Substitutions in a nanobody against a DUF1801 domain-containing protein

The target was a DUF1801 domain-containing protein from Burkholderiales.

Target sequence: MPATYAAIKRAVIDVVDDFASKDDVVDNYKPSGGKLYDAKTKLITLYINDPVLAMMPIRFNKALRKVAGSGWKNVGSLDLMKKKTIGDLIKLACSAAKVTVSAGEPT

Starting nanobody, numbered sequentially along the chain: QVQLQESGGGLVQPGGSLRLSCAASGTDIRRRVMGWYRQAPGKERELVASITKSGLIYYAESVEGRFTISRDNVKNTLYLQMNSLKPEDTAMYYCRDFNRGSWGQGTQVTVSS

Co-folded model of the target and the binder:
Amino acid sequence: MPATYAAIKRAVIDVVDDFASKDDVVDNYKPSGGKLYDAKTKLITLYINDPVLAMMPIRFNKALRKVAGSGWKNVGSLDLMKKKTIGDLIKLACSAAKVTVSAGEPT
Amino acid sequence: QVQLQESGGGLVQPGGSLRLSCAASGTDIRRRVMGWYRQAPGKERELVASITKSGLIYYAESVEGRFTISRDNVKNTLYLQMNSLKPEDTAMYYCRDFNRGSWGQGTQVTVSS
């Protein structure tokens, strides 16, 4: 069953929330009012720095493989460490899952 | 300011056990990615174990099944239970707050007959 942008986005946001030193990233990542976080949020403002990104592949790959299935291509720490925003991580995950991102799907 | 103080190291025979502690201040360890590194003489620091906010745990292959990372919210303390110790576990052990980039001073573990 092919993965969707929405499932990938949610899995990425769950991983970001687990690694951030800010609480409630999941609950505050929304397109509607009261938003603190969106695709343009910089990872460094969540205290997700290079050492944290270097640790992320195990959790990232495990979470994304669960929603993307057998077509998932594992990403490495070097790929993750090049990313600056939540959207960058979503875009990376979509690419690794071979999911095309539509114009109305923020990354 | 984040401060991390390791303790519990020492000299132990092969097959023995030690529990390392990392007392933290200036940070709430439940809201951080925390971990243990070790550095043997002449080697680079290597990640031994880590724990995320949700409790997801990583172990290096060389220690899996023998070491257990945990934390105590009340004491704001990170632990590393080390069982079935081997001479190759001899190293300086460091606690790290990954989000803040902070390190402790280290505690020496020596496994020798």

All structures and binding changes were computed rather than measured, and reflect how a model judged each variant's interface.

(1) For the variant combining p.Lys53Arg in CDR2 and p.Phe98Tyr in CDR3, predicted affinity fell relative to the starting design. Lys53 had hydrogen-bonded to the target backbone at Asp17, Ala20 and Lys22, while Phe98 had rested against the target's Pro51 and Met55. Both substitutions looked conservative, yet the complex could no longer be modelled reliably. Neither could be blamed individually, and neither was kept.

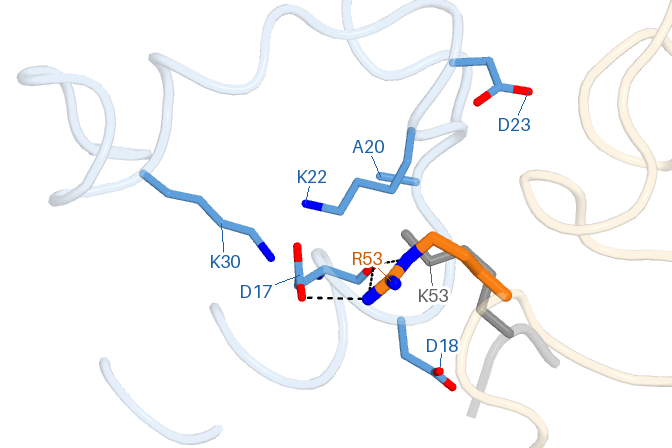
The p.Lys53Arg substitution near target Asp17, Asp18, Ala20 and Lys22, with the old side chain gray, the new one orange and target residues blue. Here and below, any dashes link polar atoms that lie close in one sampled model; the discussion ignores those that don't recur across predictions.

(2) The p.Lys53Leu substitution was predicted to reduce affinity for the target. Leucine has no amino group to offer the backbone that lysine had reached, and no dependable binding arrangement emerged. Those hydrogen bonds may have helped to position the starting design.

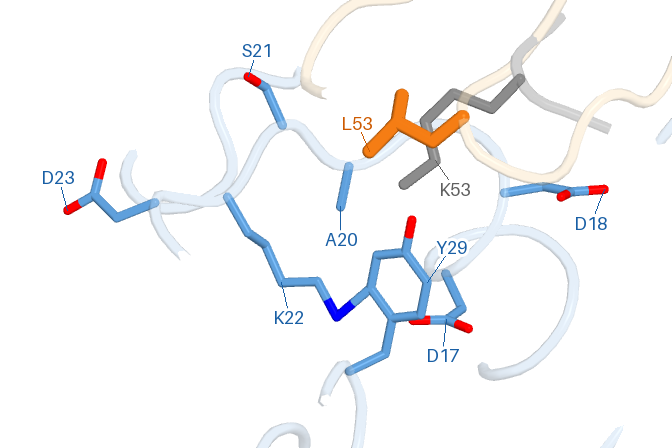
The p.Lys53Leu substitution beside target Asp17, Asp18, Ala20 and Lys22.

(3) Next came p.Val33Tyr in CDR1 with p.Ser54Arg in CDR2, and the computed consequence for complex formation was little or no difference. Tyr33 lay against the target's Phe19 and Met55, as valine had. Arg54 kept a backbone hydrogen bond to target Asp18 and traded serine's side-chain bond for a salt bridge with Asp17. There was evidently room for both larger residues, but the starting design stayed in place.

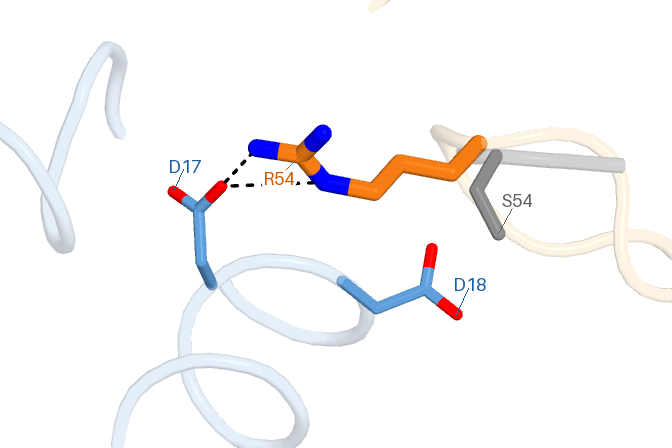
The p.Ser54Arg substitution with target Asp17 and Asp18.

(4) With p.Asn99Ser in CDR3, the binder was expected to bind the target less well. Asn99 had hydrogen-bonded to the target backbone at Phe19 and Tyr47, tying together two separate stretches of the chain. Serine is polar too, but was probably too short to span them, and the model found no convincing complex.

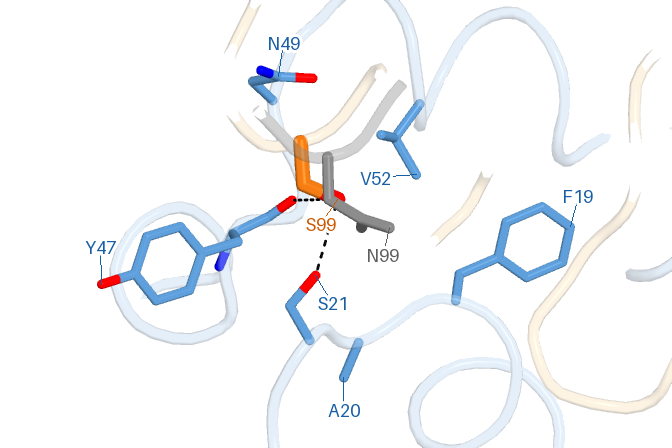
The p.Asn99Ser substitution among target Phe19, Ser21, Tyr47 and Asn49.

(5) For the p.Val33Ala variant, predicted affinity dropped sharply, and the binder's placement became uncertain. Valine had covered the target's Phe19 and Met55, a hydrophobic patch that tyrosine had also reached. Alanine's lone methyl group probably left a gap, suggesting that this position needed a minimum of bulk.

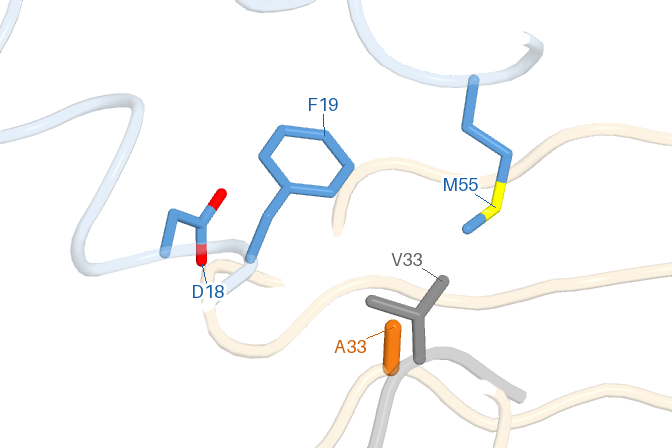
The p.Val33Ala substitution facing target Phe19 and Met55.

(6) The paired substitutions p.Lys53Gln and p.Ser54Leu were predicted to reduce affinity greatly. They removed both the lysine's charge and the serine hydroxyl that had bonded to target Asp18, and no trustworthy complex remained. Leucine beside a carboxylate seemed a poor match, unlike serine or arginine, but its share of the loss could not be separated from glutamine's.

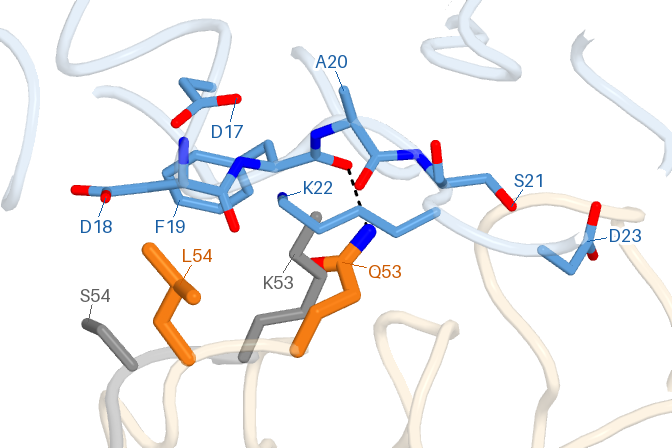
The p.Lys53Gln and p.Ser54Leu substitutions beside the target stretch from Asp17 to Asp23.

(7) For p.Thr52Asn in CDR2, the computed effect on complex formation was a large loss. Threonine had done two jobs, hydrogen-bonding to target Asp18 and nestling against Asp18 and Phe19. Asparagine can also donate a hydrogen bond, but its different reach and lack of a methyl group may have spoiled that fit. Its own contacts could not be established.

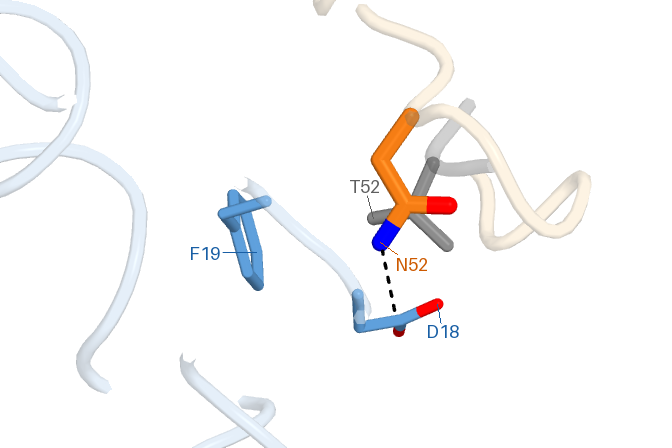
The p.Thr52Asn substitution with target Asp18 and Phe19.

(8) With p.Lys53Tyr in place, the binder was modelled as binding more weakly than the starting design. A neutral ring replaced the flexible, charged chain that had bonded to the target backbone, and the model settled on no clear arrangement. In these surroundings, tyrosine apparently did not make up for the lost lysine contacts.

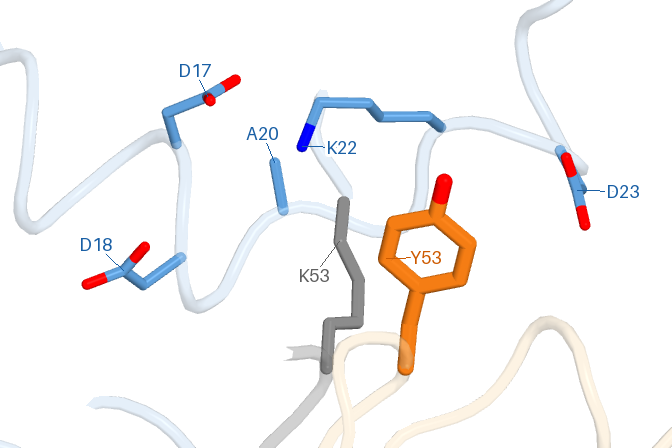
The p.Lys53Tyr substitution near target Asp17, Asp18, Ala20 and Lys22.

(9) For the p.Asn99Tyr variant, predicted affinity declined. Where serine had been shorter than asparagine, tyrosine was much larger, and again the complex was poorly defined. The ring was probably too bulky for the space where the amide had bonded to target Phe19 and Tyr47.

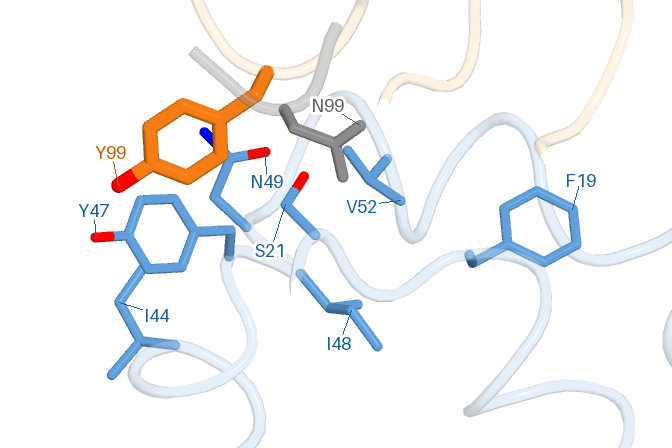
The p.Asn99Tyr substitution among target Phe19, Ser21, Tyr47 and Asn49.

(10) The p.Thr52Met substitution was predicted to lower affinity, and it gave no reliable complex. Methionine offered a nonpolar surface for target Phe19, but no hydroxyl for Asp18. Together with the asparagine result, this suggested that the site favored threonine's compact combination of both features.

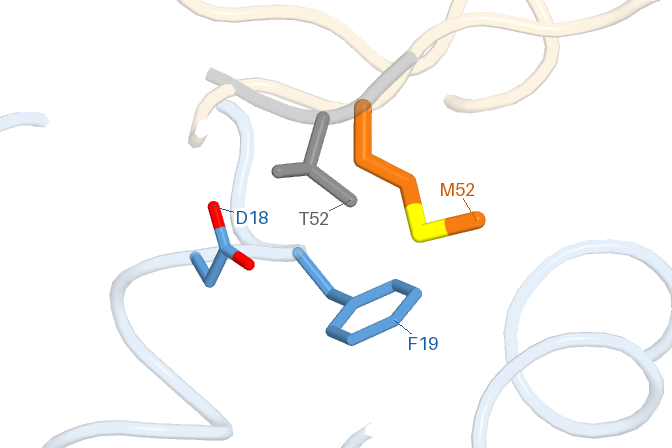
The p.Thr52Met substitution with target Asp18 and Phe19.

(11) The modelled consequence of p.Phe98Asp for complex formation was a loss. Phenylalanine had covered Pro51 and Met55 on a target helix, while its backbone bonded to Asn49. Burying a carboxylate against that nonpolar surface would cost it its surrounding water, which may explain why the binder could no longer be placed with confidence.

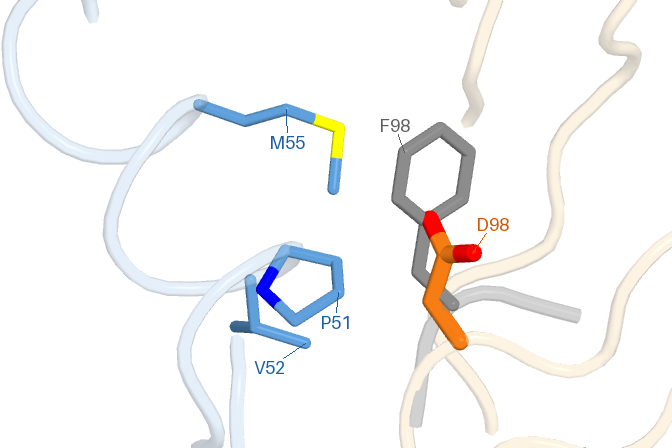
The p.Phe98Asp substitution opposite target Pro51, Val52 and Met55.

(12) With p.Asn99Thr in place, the binder was expected to hold the target less tightly. Like serine, threonine offered a short hydroxyl-bearing side chain where an amide had bridged the target backbone. The added methyl group did not appear to compensate, and the binding arrangement remained unresolved.

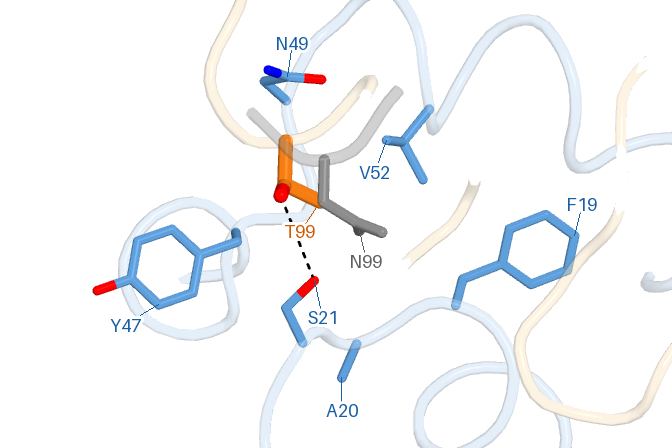
The p.Asn99Thr substitution among target Phe19, Ser21, Tyr47 and Asn49.

(13) For the p.Asn99Gln variant, predicted affinity also fell, with no credible complex to inspect. This case was instructive because glutamine kept the amide and added only a methylene group. The target backbone at Phe19 and Tyr47 seemed to call for both the chemistry and the precise length of asparagine.

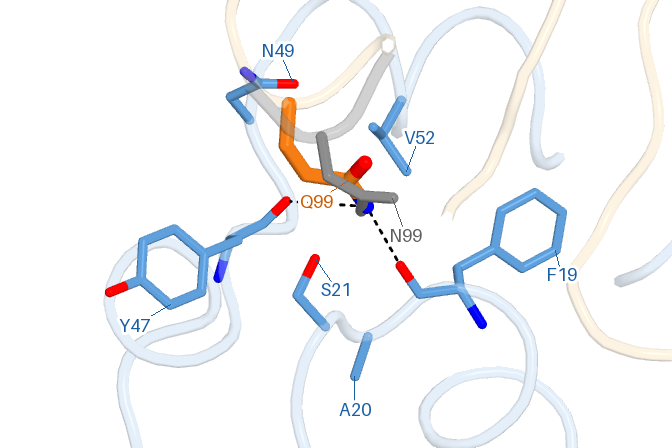
The p.Asn99Gln substitution near target Phe19, Ala20, Tyr47 and Asn49.

(14) The p.Leu56Phe substitution in CDR2 was predicted to enhance affinity greatly. Leucine had leaned only on the target's Arg59, whereas phenylalanine kept that contact and also reached Ile58 on the same helix. The broader ring probably covered more nonpolar surface, and aromatic faces also pair well with arginine. This became the best design so far.

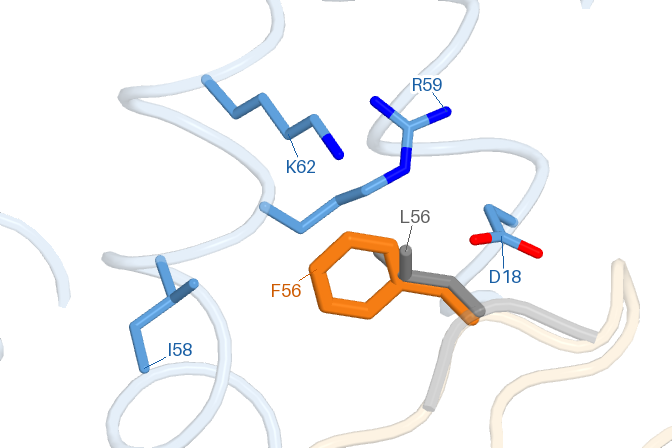
The p.Leu56Phe substitution near target Ile58, Arg59 and Lys62.

(15) Adding p.Arg31Trp in CDR1 and p.Arg96Thr in CDR3 to the Phe56 design made essentially no computed difference to complex formation. Arg31's salt bridge with target Asp23 disappeared, and tryptophan only grazed Ala20, Ser21 and Asp23. Thr96 lost arginine's contact with target Pro51, while the binder's Arg32 switched from packing against Ser21 to hydrogen-bonding with it. Either the lost contacts mattered little or the changes offset each other. The pair was not carried forward.

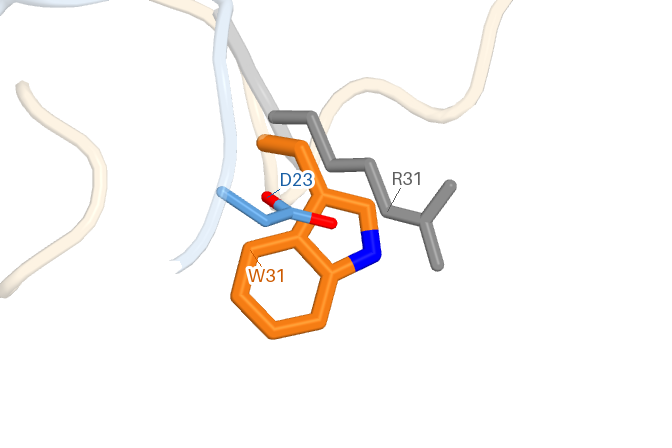
The p.Arg31Trp substitution beside target Asp23.

(16) With p.Arg32His in CDR1, the binder was predicted to bind better than the best design so far. Arginine had simply rested against Ser21 in a target loop, whereas histidine both packed against that residue and hydrogen-bonded to it. The compact ring may have suited a small polar partner by doing both at once. His32 was kept alongside Phe56.

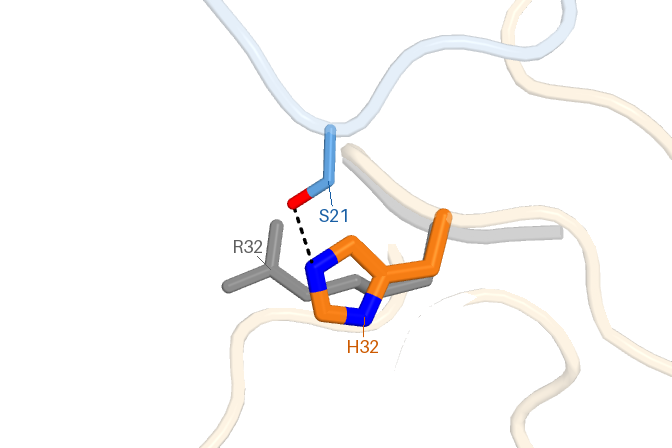
The p.Arg32His substitution with target Ser21.

(17) For the p.Phe98Gly variant, predicted affinity fell relative to the best design so far. Without a side chain, the residue no longer covered target Pro51 and Met55 and only brushed Asn49 and Val52. Its backbone hydrogen bond to Asn49 was gone as well. As with aspartate, the likely problem was a hydrophobic patch left without a partner, and the substitution was dropped.

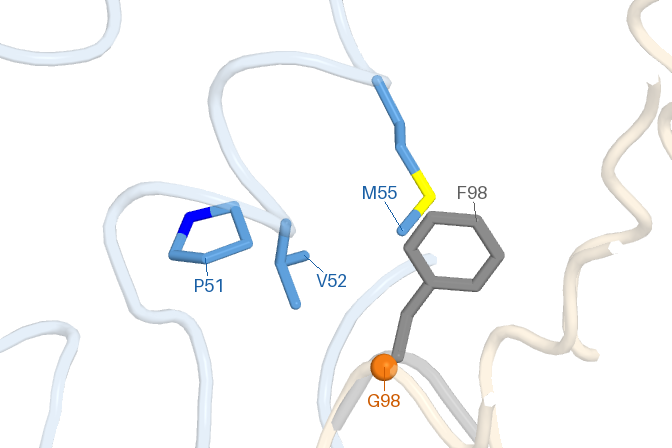
The p.Phe98Gly substitution opposite target Pro51, Val52 and Met55.

(18) Together, p.Lys53Tyr and p.Phe98Ile were predicted to enhance affinity over the best design so far. Tyr53 gave up lysine's hydrogen bonds and lay against target Lys22. Ile98 lost the backbone bond to Asn49, but touched Val52 as well as Pro51 and Met55. Meanwhile, the binder's Arg31 exchanged its salt bridge with Asp23 for packing and hydrogen bonds at Lys22. Tyr53 alone had weakened predicted binding in the starting design, but it now had Ile98, His32 and Phe56 for company, so neither new substitution could be given the credit. Both were kept.

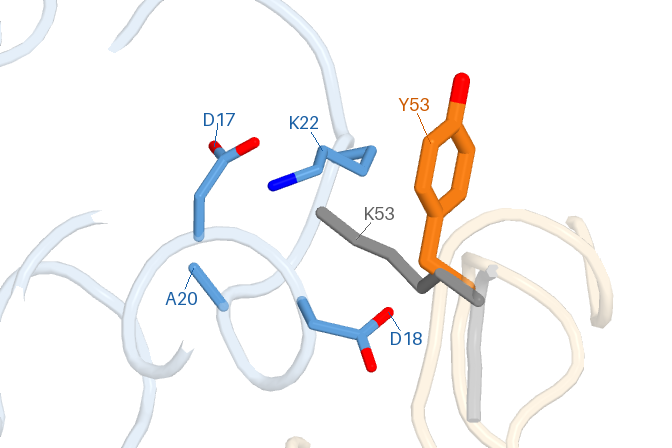
The p.Lys53Tyr substitution with target Asp17, Asp18, Ala20 and Lys22.

That last variant was the best overall, carrying p.Arg32His, p.Lys53Tyr, p.Leu56Phe and p.Phe98Ile. Its interface was modelled with confidence, and its predicted binding was far better than that of the starting design.

Final sequence: QVQLQESGGGLVQPGGSLRLSCAASGTDIRRHVMGWYRQAPGKERELVASITYSGFIYYAESVEGRFTISRDNVKNTLYLQMNSLKPEDTAMYYCRDINRGSWGQGTQVTVSS

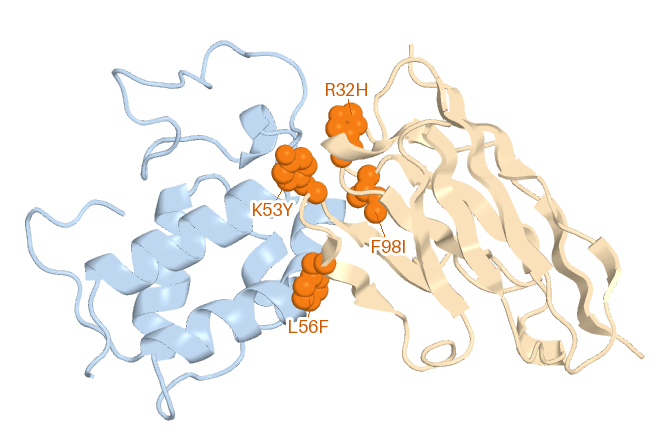
The whole final complex, with the target pale blue, the binder pale orange and the side chains that differ from the start as orange spheres.

So what did this target want from a binder? On its helical surface, the predictions favored substantial hydrophobic side chains: at least valine's bulk at binder position 33 against Phe19 and Met55, isoleucine or phenylalanine at 98 over Pro51 and Met55, and phenylalanine at 56 across Ile58 and Arg59.

Elsewhere they favored precisely sized polar groups: Thr52 for target Asp18, supported by Ser54; Asn99 for the target backbone at Phe19 and Tyr47; and His32 for Ser21. In the final model, the binder's Arg31 and Arg100 also formed salt bridges with Asp24 and Asp23, respectively, though neither bridge was tested alone. Position 53 depended on context, with lysine preferred in the starting design and tyrosine accommodated in the final one.

The predictions argued against shrinking position 33, putting glycine or a negative charge at 98, and replacing Thr52 or Asn99, even with close chemical relatives.